Side-chain changes in a nanobody against a Propionivibrio lysozyme

The surface covered by the nanobody was a helical face of a Propionivibrio lysozyme, where nonpolar and aromatic side chains lay among charged ones. All structures here were computed, and every statement about binding rests on a prediction of the interface, with nothing measured.

Target sequence, possibly one domain of the protein: MLLARDLEPLEIYLSAVFPDLTQNEFDALASFCFNVGLRAFETSTMFRMLKAGDKTGAANEFGRWIHGGGKELPGLVRRRADERDLFLGR

Starting nanobody: QVQLQESGGGLVQAGGSLRLSCVASGRTSSHYLMVWFRQAPGKERKFVAAIYRDALKYAESVKGRFTISRDNAKNTVHLQMNSLKPEDTAVYYCHSFDVDDFEMYWGKGTQVTVSS

Structure prediction before any mutation:
């Protein structure tokens, strides 16, 4: 589990905005948000799908967040796949 | 940069009420999670309540008794504490978390003492 004390406000944020997340969904989103930033998360299609209750659609959005400097980064591809699997409980 | 100042603490009998305020100064963005924490002597700091835009969260021990609210025009967050119990005795801290850059700020705390 990723959570050091320095991540407590992120956990509070996610649980306040999305009160019905499972532990796996929460952990995946916390990992994602820490990596991409909350501003990017809040403006994302993933955020809109989560607010609408479309968790399957949101899970499919992880794979879009794989670029750095205009290029696909293999480390991000792996990280997003891991986050999606965690989100889905796999 | 951002400075947080709590007020409204004091001594109150069990069953009574207090209203805490946290005024933020130096804030340049409206994208802040505002949180109340409390710390009893010799114990760890514990979450009480949080507000972010329209989203609210409460610790189970205070649900139904405490209400967090925000006055954006005054950059102030309030904690209305009703039906106070001796176990609510603690220093209450205001905490701000900027969701854009993860900057965190703490107030100095305000003492709440609930006598039986």
């Amino acid at each position: 589990m990723l959570l050091a004390r320095d991540l407590e406000p992120l956990e509070i944020y996610l649980s306040a905005v999305f009160p019905d997340l499972t532990q796996n969904e929460f952990d995946a989103l916390a990992s994602f948000c820490f990596n991409v930033g909350l501003r990017a998360f809040e403006t994302s299609t993933m955020f809109r799908m989560l607010k609408a209750g479309d968790k399957t659609g949101a899970a499919n959005e992880f794979g879009r967040w794989i670029h750095g400097g205009g290029k696909e980064l293999p480390g991000l591809v792996r990280r997003r796949a891991d986050e999606r699997d965690l989100f889905l409980g796999r | 940069q951002v400075q947080l100042q709590e007020s409204g603490g004091g001594l109150v009998q069990a069953g009574g009420s207090l209203r805490l305020s946290c005024v933020a100064s130096g804030r340049t963005s409206s994208h802040y999670l505002m949180v109340w924490f409390r710390q009893a002597p010799g114990k760890e700091r514990k979450f009480v309540a949080a507000i972010y835009r329209d989203a609210l969260k409460y610790a189970e021990s205070v649900k139904g008794r405490f209400t967090i609210s925000r006055d954006n025009a005054k950059n102030t967050v309030h904690l209305q504490m009703n039906s106070l119990k001796p176990e609510d005795t603690a220093v209450y801290y205001c905490h701000s978390f900027d969701v854009d850059d993860f900057e965190m700020y703490w107030g100095k705390g305000t003492q709440v003492t609930v006598s039986s």

Numbering runs sequentially along each chain, without an antibody numbering scheme. At the start, the nanobody's CDR1 residues Leu33 and Val35 and framework residue Phe47 met target Ile12. In CDR2, Tyr52 and Arg53 engaged target Glu42, while CDR3 lay across target Pro9, Tyr13, Phe34, Leu38 and Arg39. Each round made substitutions in the best design so far and was judged against it.

In round 1, R53K+F102W was expected to enhance affinity. Lys53 kept the salt bridge that arginine had made with target Glu42. In CDR3, Trp102 retained the phenylalanine's contacts with target Phe34 and Leu38 and also reached Leu10. The larger ring plausibly covered more nonpolar surface, although neither substitution was tested alone. Both were carried forward.

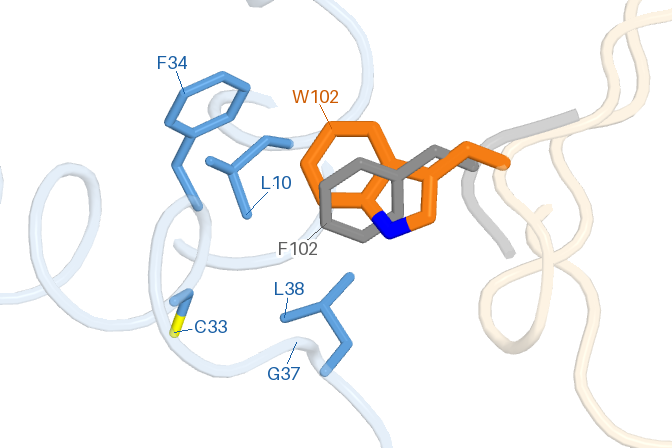
F102W beside target Leu10, Phe34 and Leu38, with the old side chain gray, the new one orange and target residues blue. Each close-up shows one of several predicted models, with close polar atoms joined by dashes; only those that persist from model to model count as bonds in the text.

Round 2 tried L33I+V35L+F97L, and a large drop in affinity was predicted. No reliable binding position emerged. The nanobody's Leu33 had rested on target Ile12 and Tyr13, Val35 on Ile12, and Phe97 on Pro9 and Leu38. All the replacements were nonpolar too, suggesting that shape mattered here as well as hydrophobicity. They were dropped.

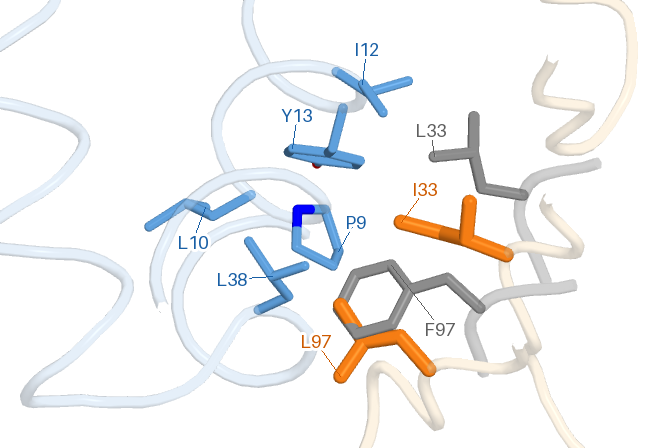
L33I and F97L with target Pro9, Ile12, Tyr13 and Leu38.

L33E+L56I+F97N, in round 3, was expected to reduce affinity sharply and was discarded. The complex could not be modelled with confidence. A charge beside target Ile12 and a small amide in place of the ring on Pro9 and Leu38 may both have suited that nonpolar patch poorly. The nanobody's Leu56 had only grazed target Ala16.

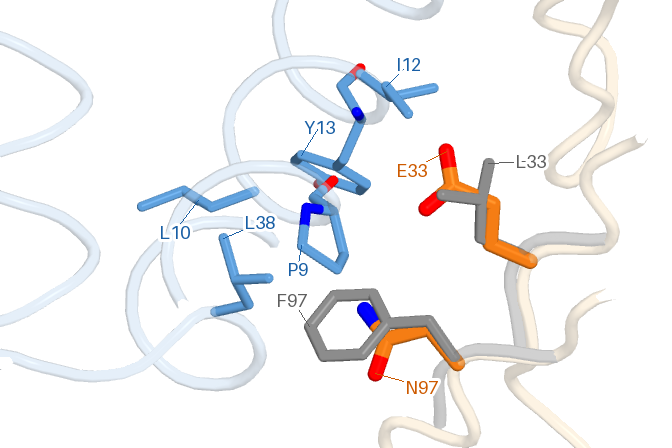
L33E and F97N laid onto the earlier pose, near target Pro9, Ile12, Tyr13 and Leu38.

For H31S+K57I+F97W in round 4, the prediction was much weaker binding, with an uncertain pose. The nanobody's His31 had made no lasting contact, Lys57 had lain against target Ser15 and Ala16, and Phe97 against Pro9 and Leu38. Those contacts did not reveal which substitution was responsible, and none was kept.

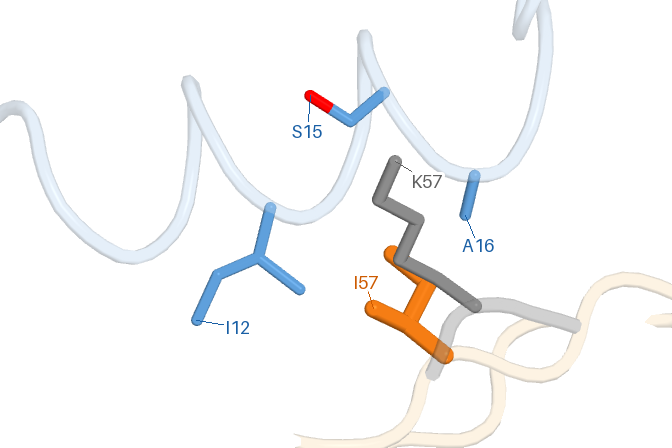
K57I next to target Ile12, Ser15 and Ala16.

Round 5 introduced L33H+V99A, which was expected to reduce affinity. The nanobody shifted. Its His33 left target Ile12, stayed on Tyr13 and hydrogen-bonded to Glu42, while Ala99 only brushed Leu38 and Arg39 where valine had packed on Tyr13 and Leu38. Nanobody His31 gained a hydrogen bond to Glu42, but Tyr52 and Lys53 lost their hold on it, Tyr52 turning to target Ile12 and the Tyr13 backbone. The new contacts apparently did not repay the losses, and the pair was set aside.

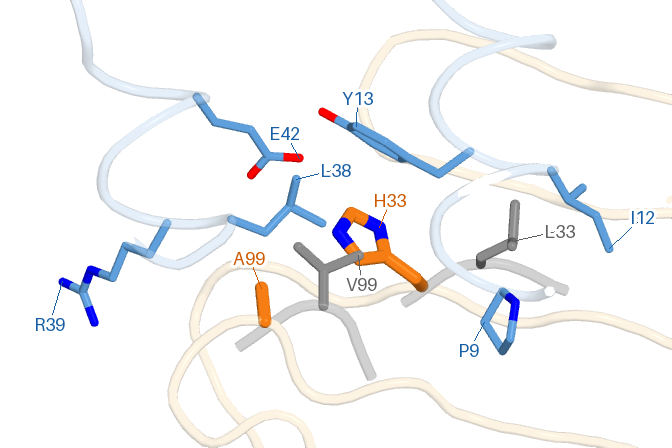
L33H and V99A among target Ile12, Tyr13, Leu38 and Glu42.

With Y52R+L56V in round 6, predicted affinity fell steeply. No dependable pose was found, and the variant was dropped. The nanobody's Tyr52 had both packed against target Tyr13 and hydrogen-bonded to Glu42. Arginine could in principle pair with glutamate, but it probably could not replace the ring's fit. Leu56 had contributed little direct contact.

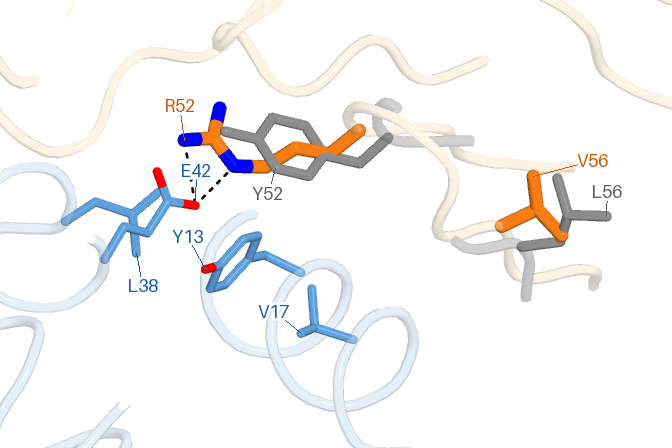
Y52R and L56V near target Tyr13, Val17 and Glu42.

Round 7's Y52F+K53R was expected to reduce affinity greatly, leaving the placement in doubt. Arginine at nanobody position 53 had already paired with target Glu42 in the starting design, so suspicion fell on Phe52, which lacks the hydroxyl that had bonded to the same glutamate. The round 1 design remained the best so far.

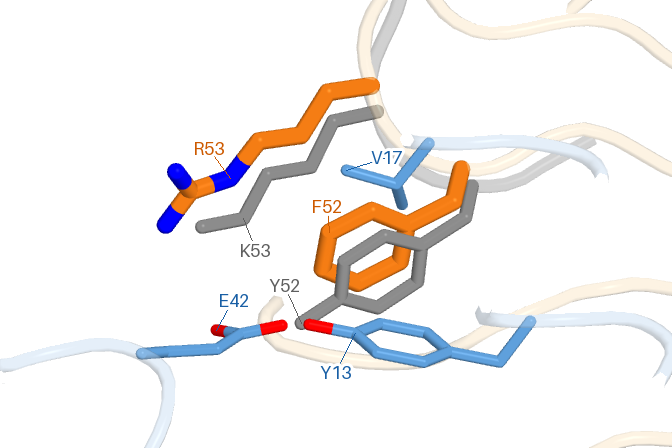
Y52F and K53R with target Tyr13, Val17 and Glu42.

In round 8, H31R+M104E was expected to enhance affinity. Where histidine had made no steady contact, Arg31 in CDR1 formed a salt bridge with target Glu42. Glu104 in CDR3 lay against target Pro9 as methionine had, and a close approach of like charges, nanobody Arg45 and target Arg5, disappeared. Better charge pairing was a likely explanation, though the credit could not be divided. Both substitutions entered the best design so far.

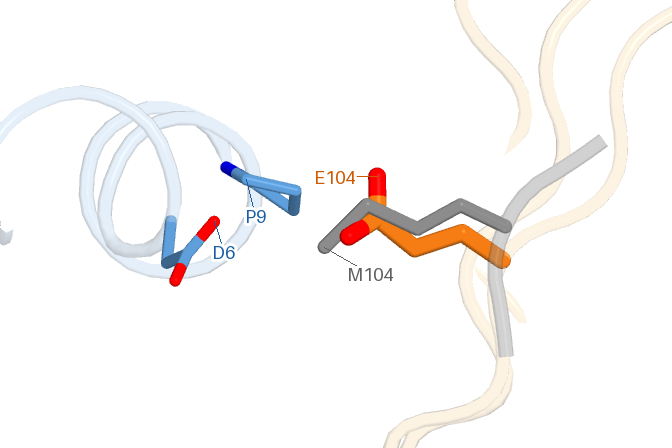
M104E beside target Asp6 and Pro9.

L33I+A50G+K53N followed in round 9, with a large predicted loss of affinity. Nanobody Asn53 made no stable contact, so lysine's salt bridge to target Glu42 was gone, and so was the hydrogen bond from Tyr52. Gly50, like alanine, scarcely reached target Ile12. The nanobody slid, moving Ile33 and Val35 from target Ile12 to Pro9, and Phe37 from Glu8 to Asp6. Loosening the hold on Glu42 may have allowed this slippage. Nothing was retained.

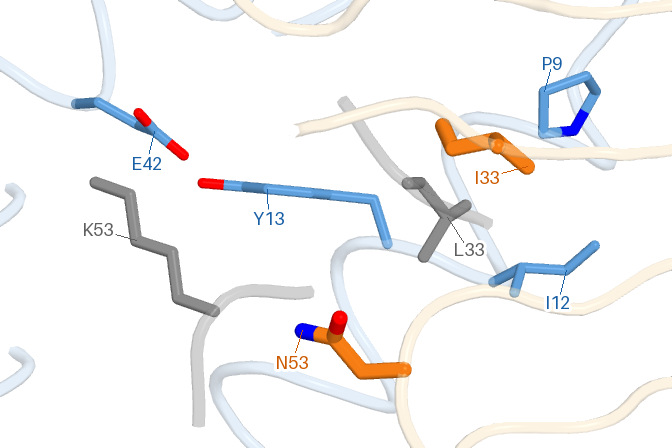
L33I and K53N with target Pro9, Ile12, Tyr13 and Glu42.

Round 10 tested K57P+V99Q, which was expected to weaken binding severely and was not kept. Its pose was unreliable. Proline could have constrained the CDR2 backbone where Lys57 had met target Ser15 and Ala16, while glutamine put a longer, polar group where Val99 had fitted against target Tyr13 and Leu38.

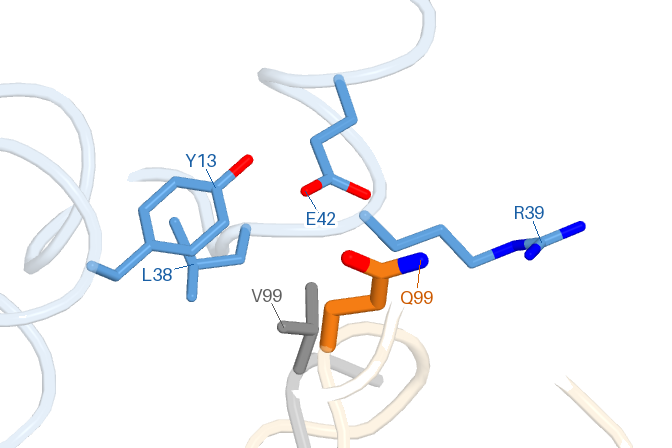
V99Q near target Tyr13, Leu38, Arg39 and Glu42.

Much lower affinity was predicted for V99L+D100L+W102L in round 11, and no convincing complex formed. In CDR3, Trp102 had spanned target Leu10, Cys33, Phe34 and Leu38, a surface that leucine was probably too small to cover. The other changes enlarged Val99 beside target Leu38 and removed the charge of Asp100, then only lightly touching target Arg39. The variant was abandoned.

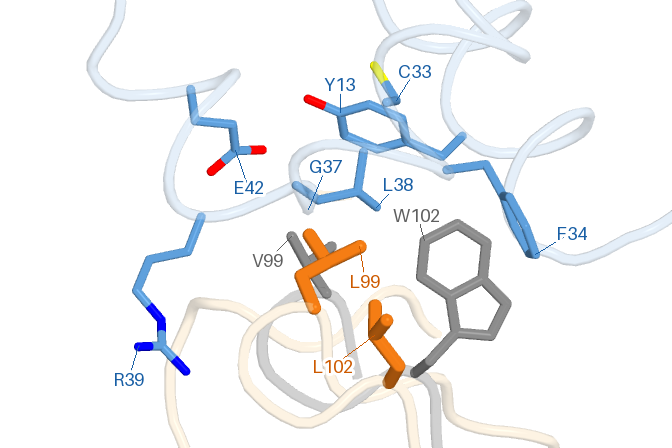
V99L and W102L against target Tyr13, Cys33, Phe34 and Leu38.

F97W+E104R, in round 12, was expected to leave affinity about the same. Nanobody Trp97 added target Leu10 and Tyr13 to the phenylalanine's contacts with Pro9 and Leu38. Arg104 stayed on target Pro9 and gained a salt bridge to Asp6 and a hydrogen bond to the Arg5 backbone. Meanwhile nanobody Arg31 came near target Arg39, and this repulsion may have offset the gains. The round 8 design stayed in place.

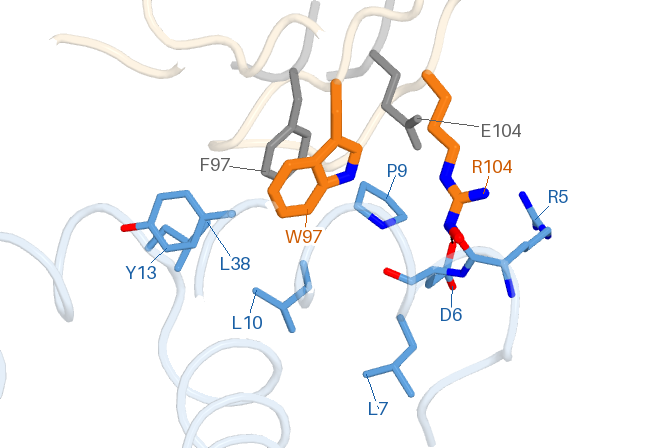
F97W and E104R with target Arg5, Asp6, Pro9, Leu10, Tyr13 and Leu38.

Round 13 brought Y52N+D100P, expected to reduce affinity by a wide margin. The pose was uncertain and the pair was dropped. Asparagine was probably too short to stand in for nanobody Tyr52 across target Tyr13, Val17 and Glu42. Asp100 had barely met target Arg39, but proline there might have altered the shape of CDR3.

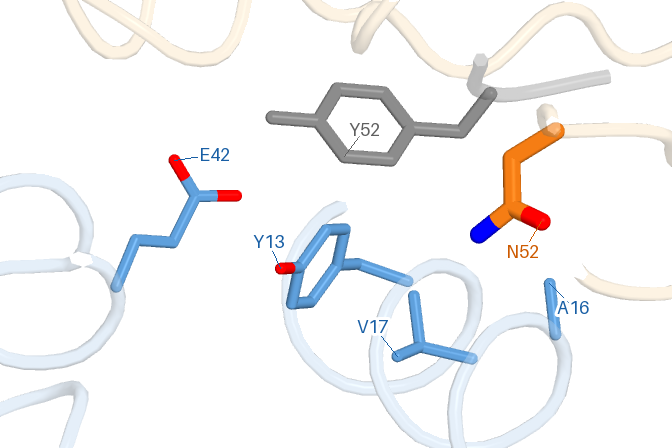
Y52N near target Tyr13, Ala16, Val17 and Glu42.

In round 14, S30D+L33Q+F97W was expected to enhance affinity. Nanobody Gln33 kept leucine's packing on target Ile12 and Tyr13 and added hydrogen bonds to the backbone of Pro9 and Tyr13. Trp97 again covered target Pro9, Leu10, Tyr13 and Leu38, while Trp102 gave up Leu38. Nanobody Arg31 now lay against target Arg39 despite their like charges, and Asp30, like serine, made no steady contact. Glutamine's neutral amide, able to bond without sacrificing packing, was a plausible contributor, though it was not isolated. All three substitutions were carried forward.

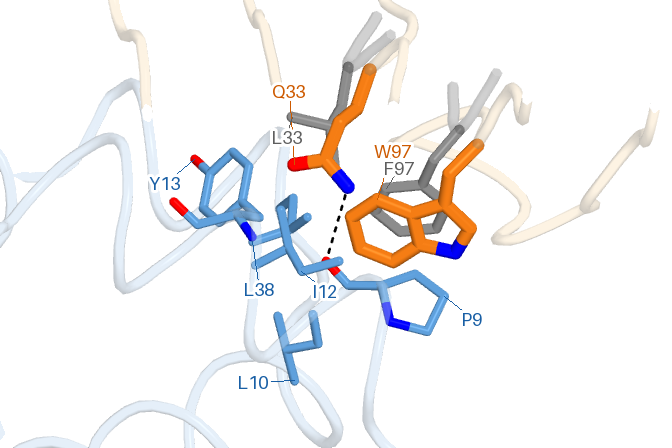
F97W and L33Q against target Pro9, Leu10, Ile12, Tyr13 and Leu38.

Y52F+A55L+E104H, in round 15, was predicted to bind far less well. Nanobody Phe52 stayed on target Tyr13 but lost Glu42, and the Lys53 salt bridge vanished too. Leu55 touched target Val17 but no longer Ala16, His104 met Asp6 as well as Pro9, and Gln33 stopped packing on Tyr13. As in round 7, the missing hydroxyl was a likely cause. The set was dropped.

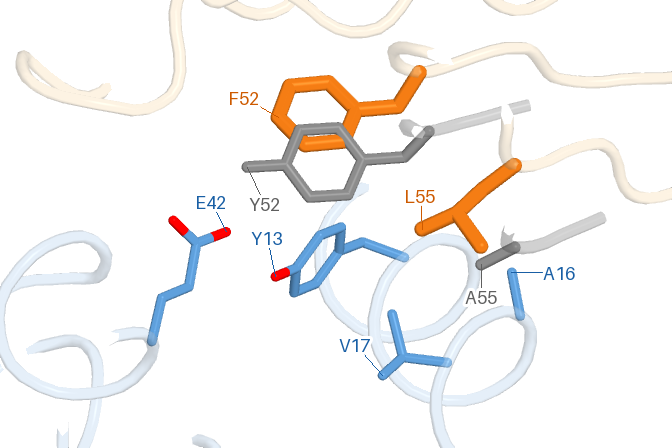
Y52F and A55L beside target Tyr13, Ala16, Val17 and Glu42.

Round 16 made R31I+V35N, for which a steep decline in affinity was expected. Neither new side chain held a steady contact. The nanobody lost Arg31's salt bridge to target Glu42, Val35's packing on Ile12 and His95's contact with Pro9. Removing the like charge near target Arg39 evidently did not compensate, and neither change was kept.

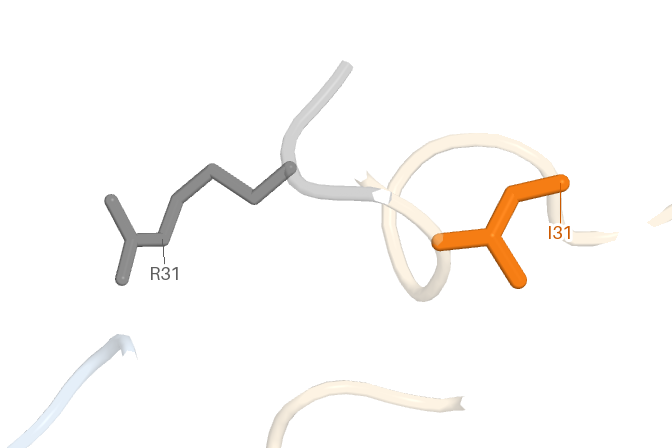
R31I, with the old binder laid onto the new pose and no target residue close enough to draw.

In round 17, Y52N+K57V was expected to reduce affinity substantially. Nanobody Asn52 only skimmed target Tyr13, Ala16 and Val17, with no bond to Glu42, and Lys53 again lost its salt bridge. Val57 kept target Ala16 but not Ser15. Together with round 15, this suggested that tyrosine helped position its neighbour against the glutamate. The pair was set aside.

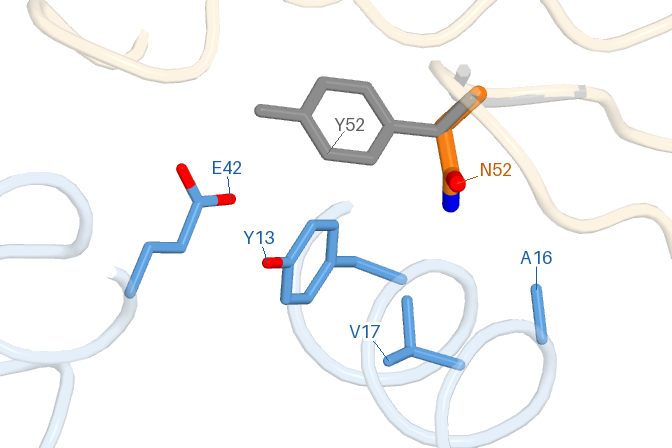
Y52N with target Tyr13, Ala16, Val17 and Glu42.

Predicted affinity dropped heavily with Y52Q+L56F+V99T in round 18, and the nanobody could not be placed reliably. Its Gln52 offered hydrogen bonding but no ring for target Tyr13. Phe56 added bulk at a marginal contact with target Ala16, and Thr99 brought a hydroxyl to the nonpolar contact with Leu38. Any of these could have contributed, and none was adopted.

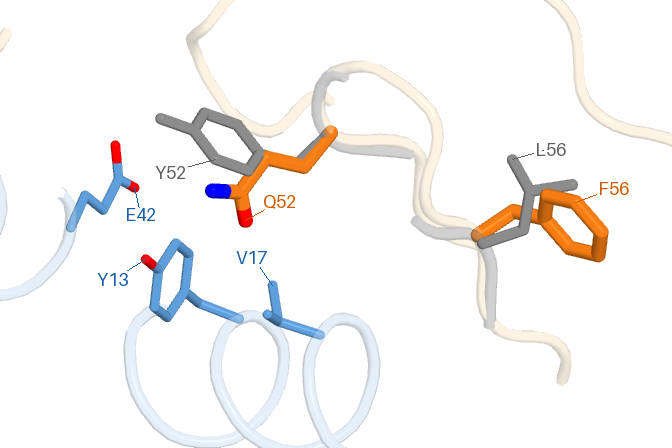
Y52Q and L56F laid onto the earlier pose, near target Tyr13, Val17 and Glu42.

Round 19 combined L56D+V99S+D100L and was expected to reduce affinity markedly, with no trustworthy pose. Nanobody Asp100 had by then formed a salt bridge with target Arg39, which leucine could not make. Ser99 offered less nonpolar surface to target Leu38, and Asp56 placed a charge near Ala16. These substitutions were also dropped.

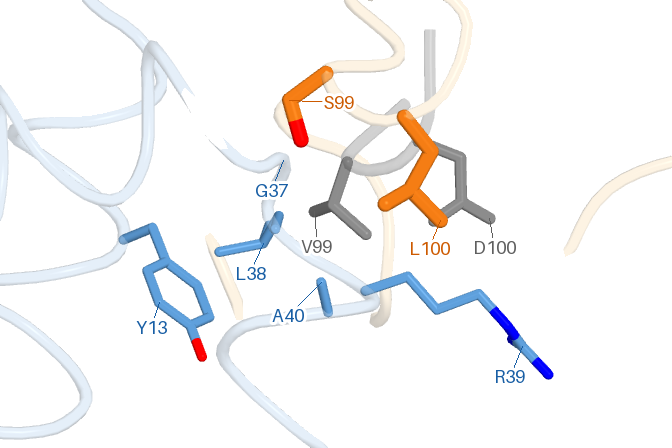
V99S and D100L near target Tyr13, Leu38 and Arg39.

The best design overall came from round 14 and carried S30D+H31R+L33Q+R53K+F97W+F102W+M104E. Its interface was modelled with confidence, and its predicted affinity was far above that of the starting nanobody.

Final nanobody: QVQLQESGGGLVQAGGSLRLSCVASGRTSDRYQMVWFRQAPGKERKFVAAIYKDALKYAESVKGRFTISRDNAKNTVHLQMNSLKPEDTAVYYCHSWDVDDWEEYWGKGTQVTVSS

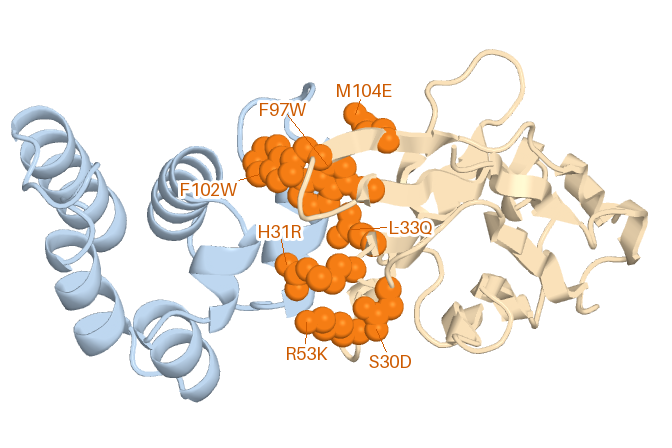
The final complex, with the target pale blue, the binder pale orange and side chains that differ from the start as orange spheres.

The predictions favored broad coverage of the target's nonpolar patch, with complementary polar groups at its edge. Tryptophans at nanobody positions 97 and 102 together covered target Pro9, Leu10, Tyr13, Phe34 and Leu38. Compact valines at 35 and 99 suited target Ile12 and Leu38, with framework Phe37 and Phe47 also resting on Ile12. At nanobody position 33, glutamine combined packing with bonds to the target backbone. Target Glu42 was best served by the nanobody's Tyr52 hydroxyl and positive side chains at 31 and 53, and target Arg39 by Asp100. Nanobody Ala55 and Lys57 covered the stretch from target Ser15 to Val17, while position 104 appeared more tolerant.

The predictions disfavored every variant that replaced nanobody Tyr52, Val35, Lys57 or Val99, shrank the aromatic side chain at 97 or 102, or removed the charge at 53 or 100. Because substitutions always came in groups, these remained inferences, best supported for Tyr52. Extra contacts alone did not ensure higher predicted affinity, and the favored designs added them while keeping the hold on target Glu42 and Ile12.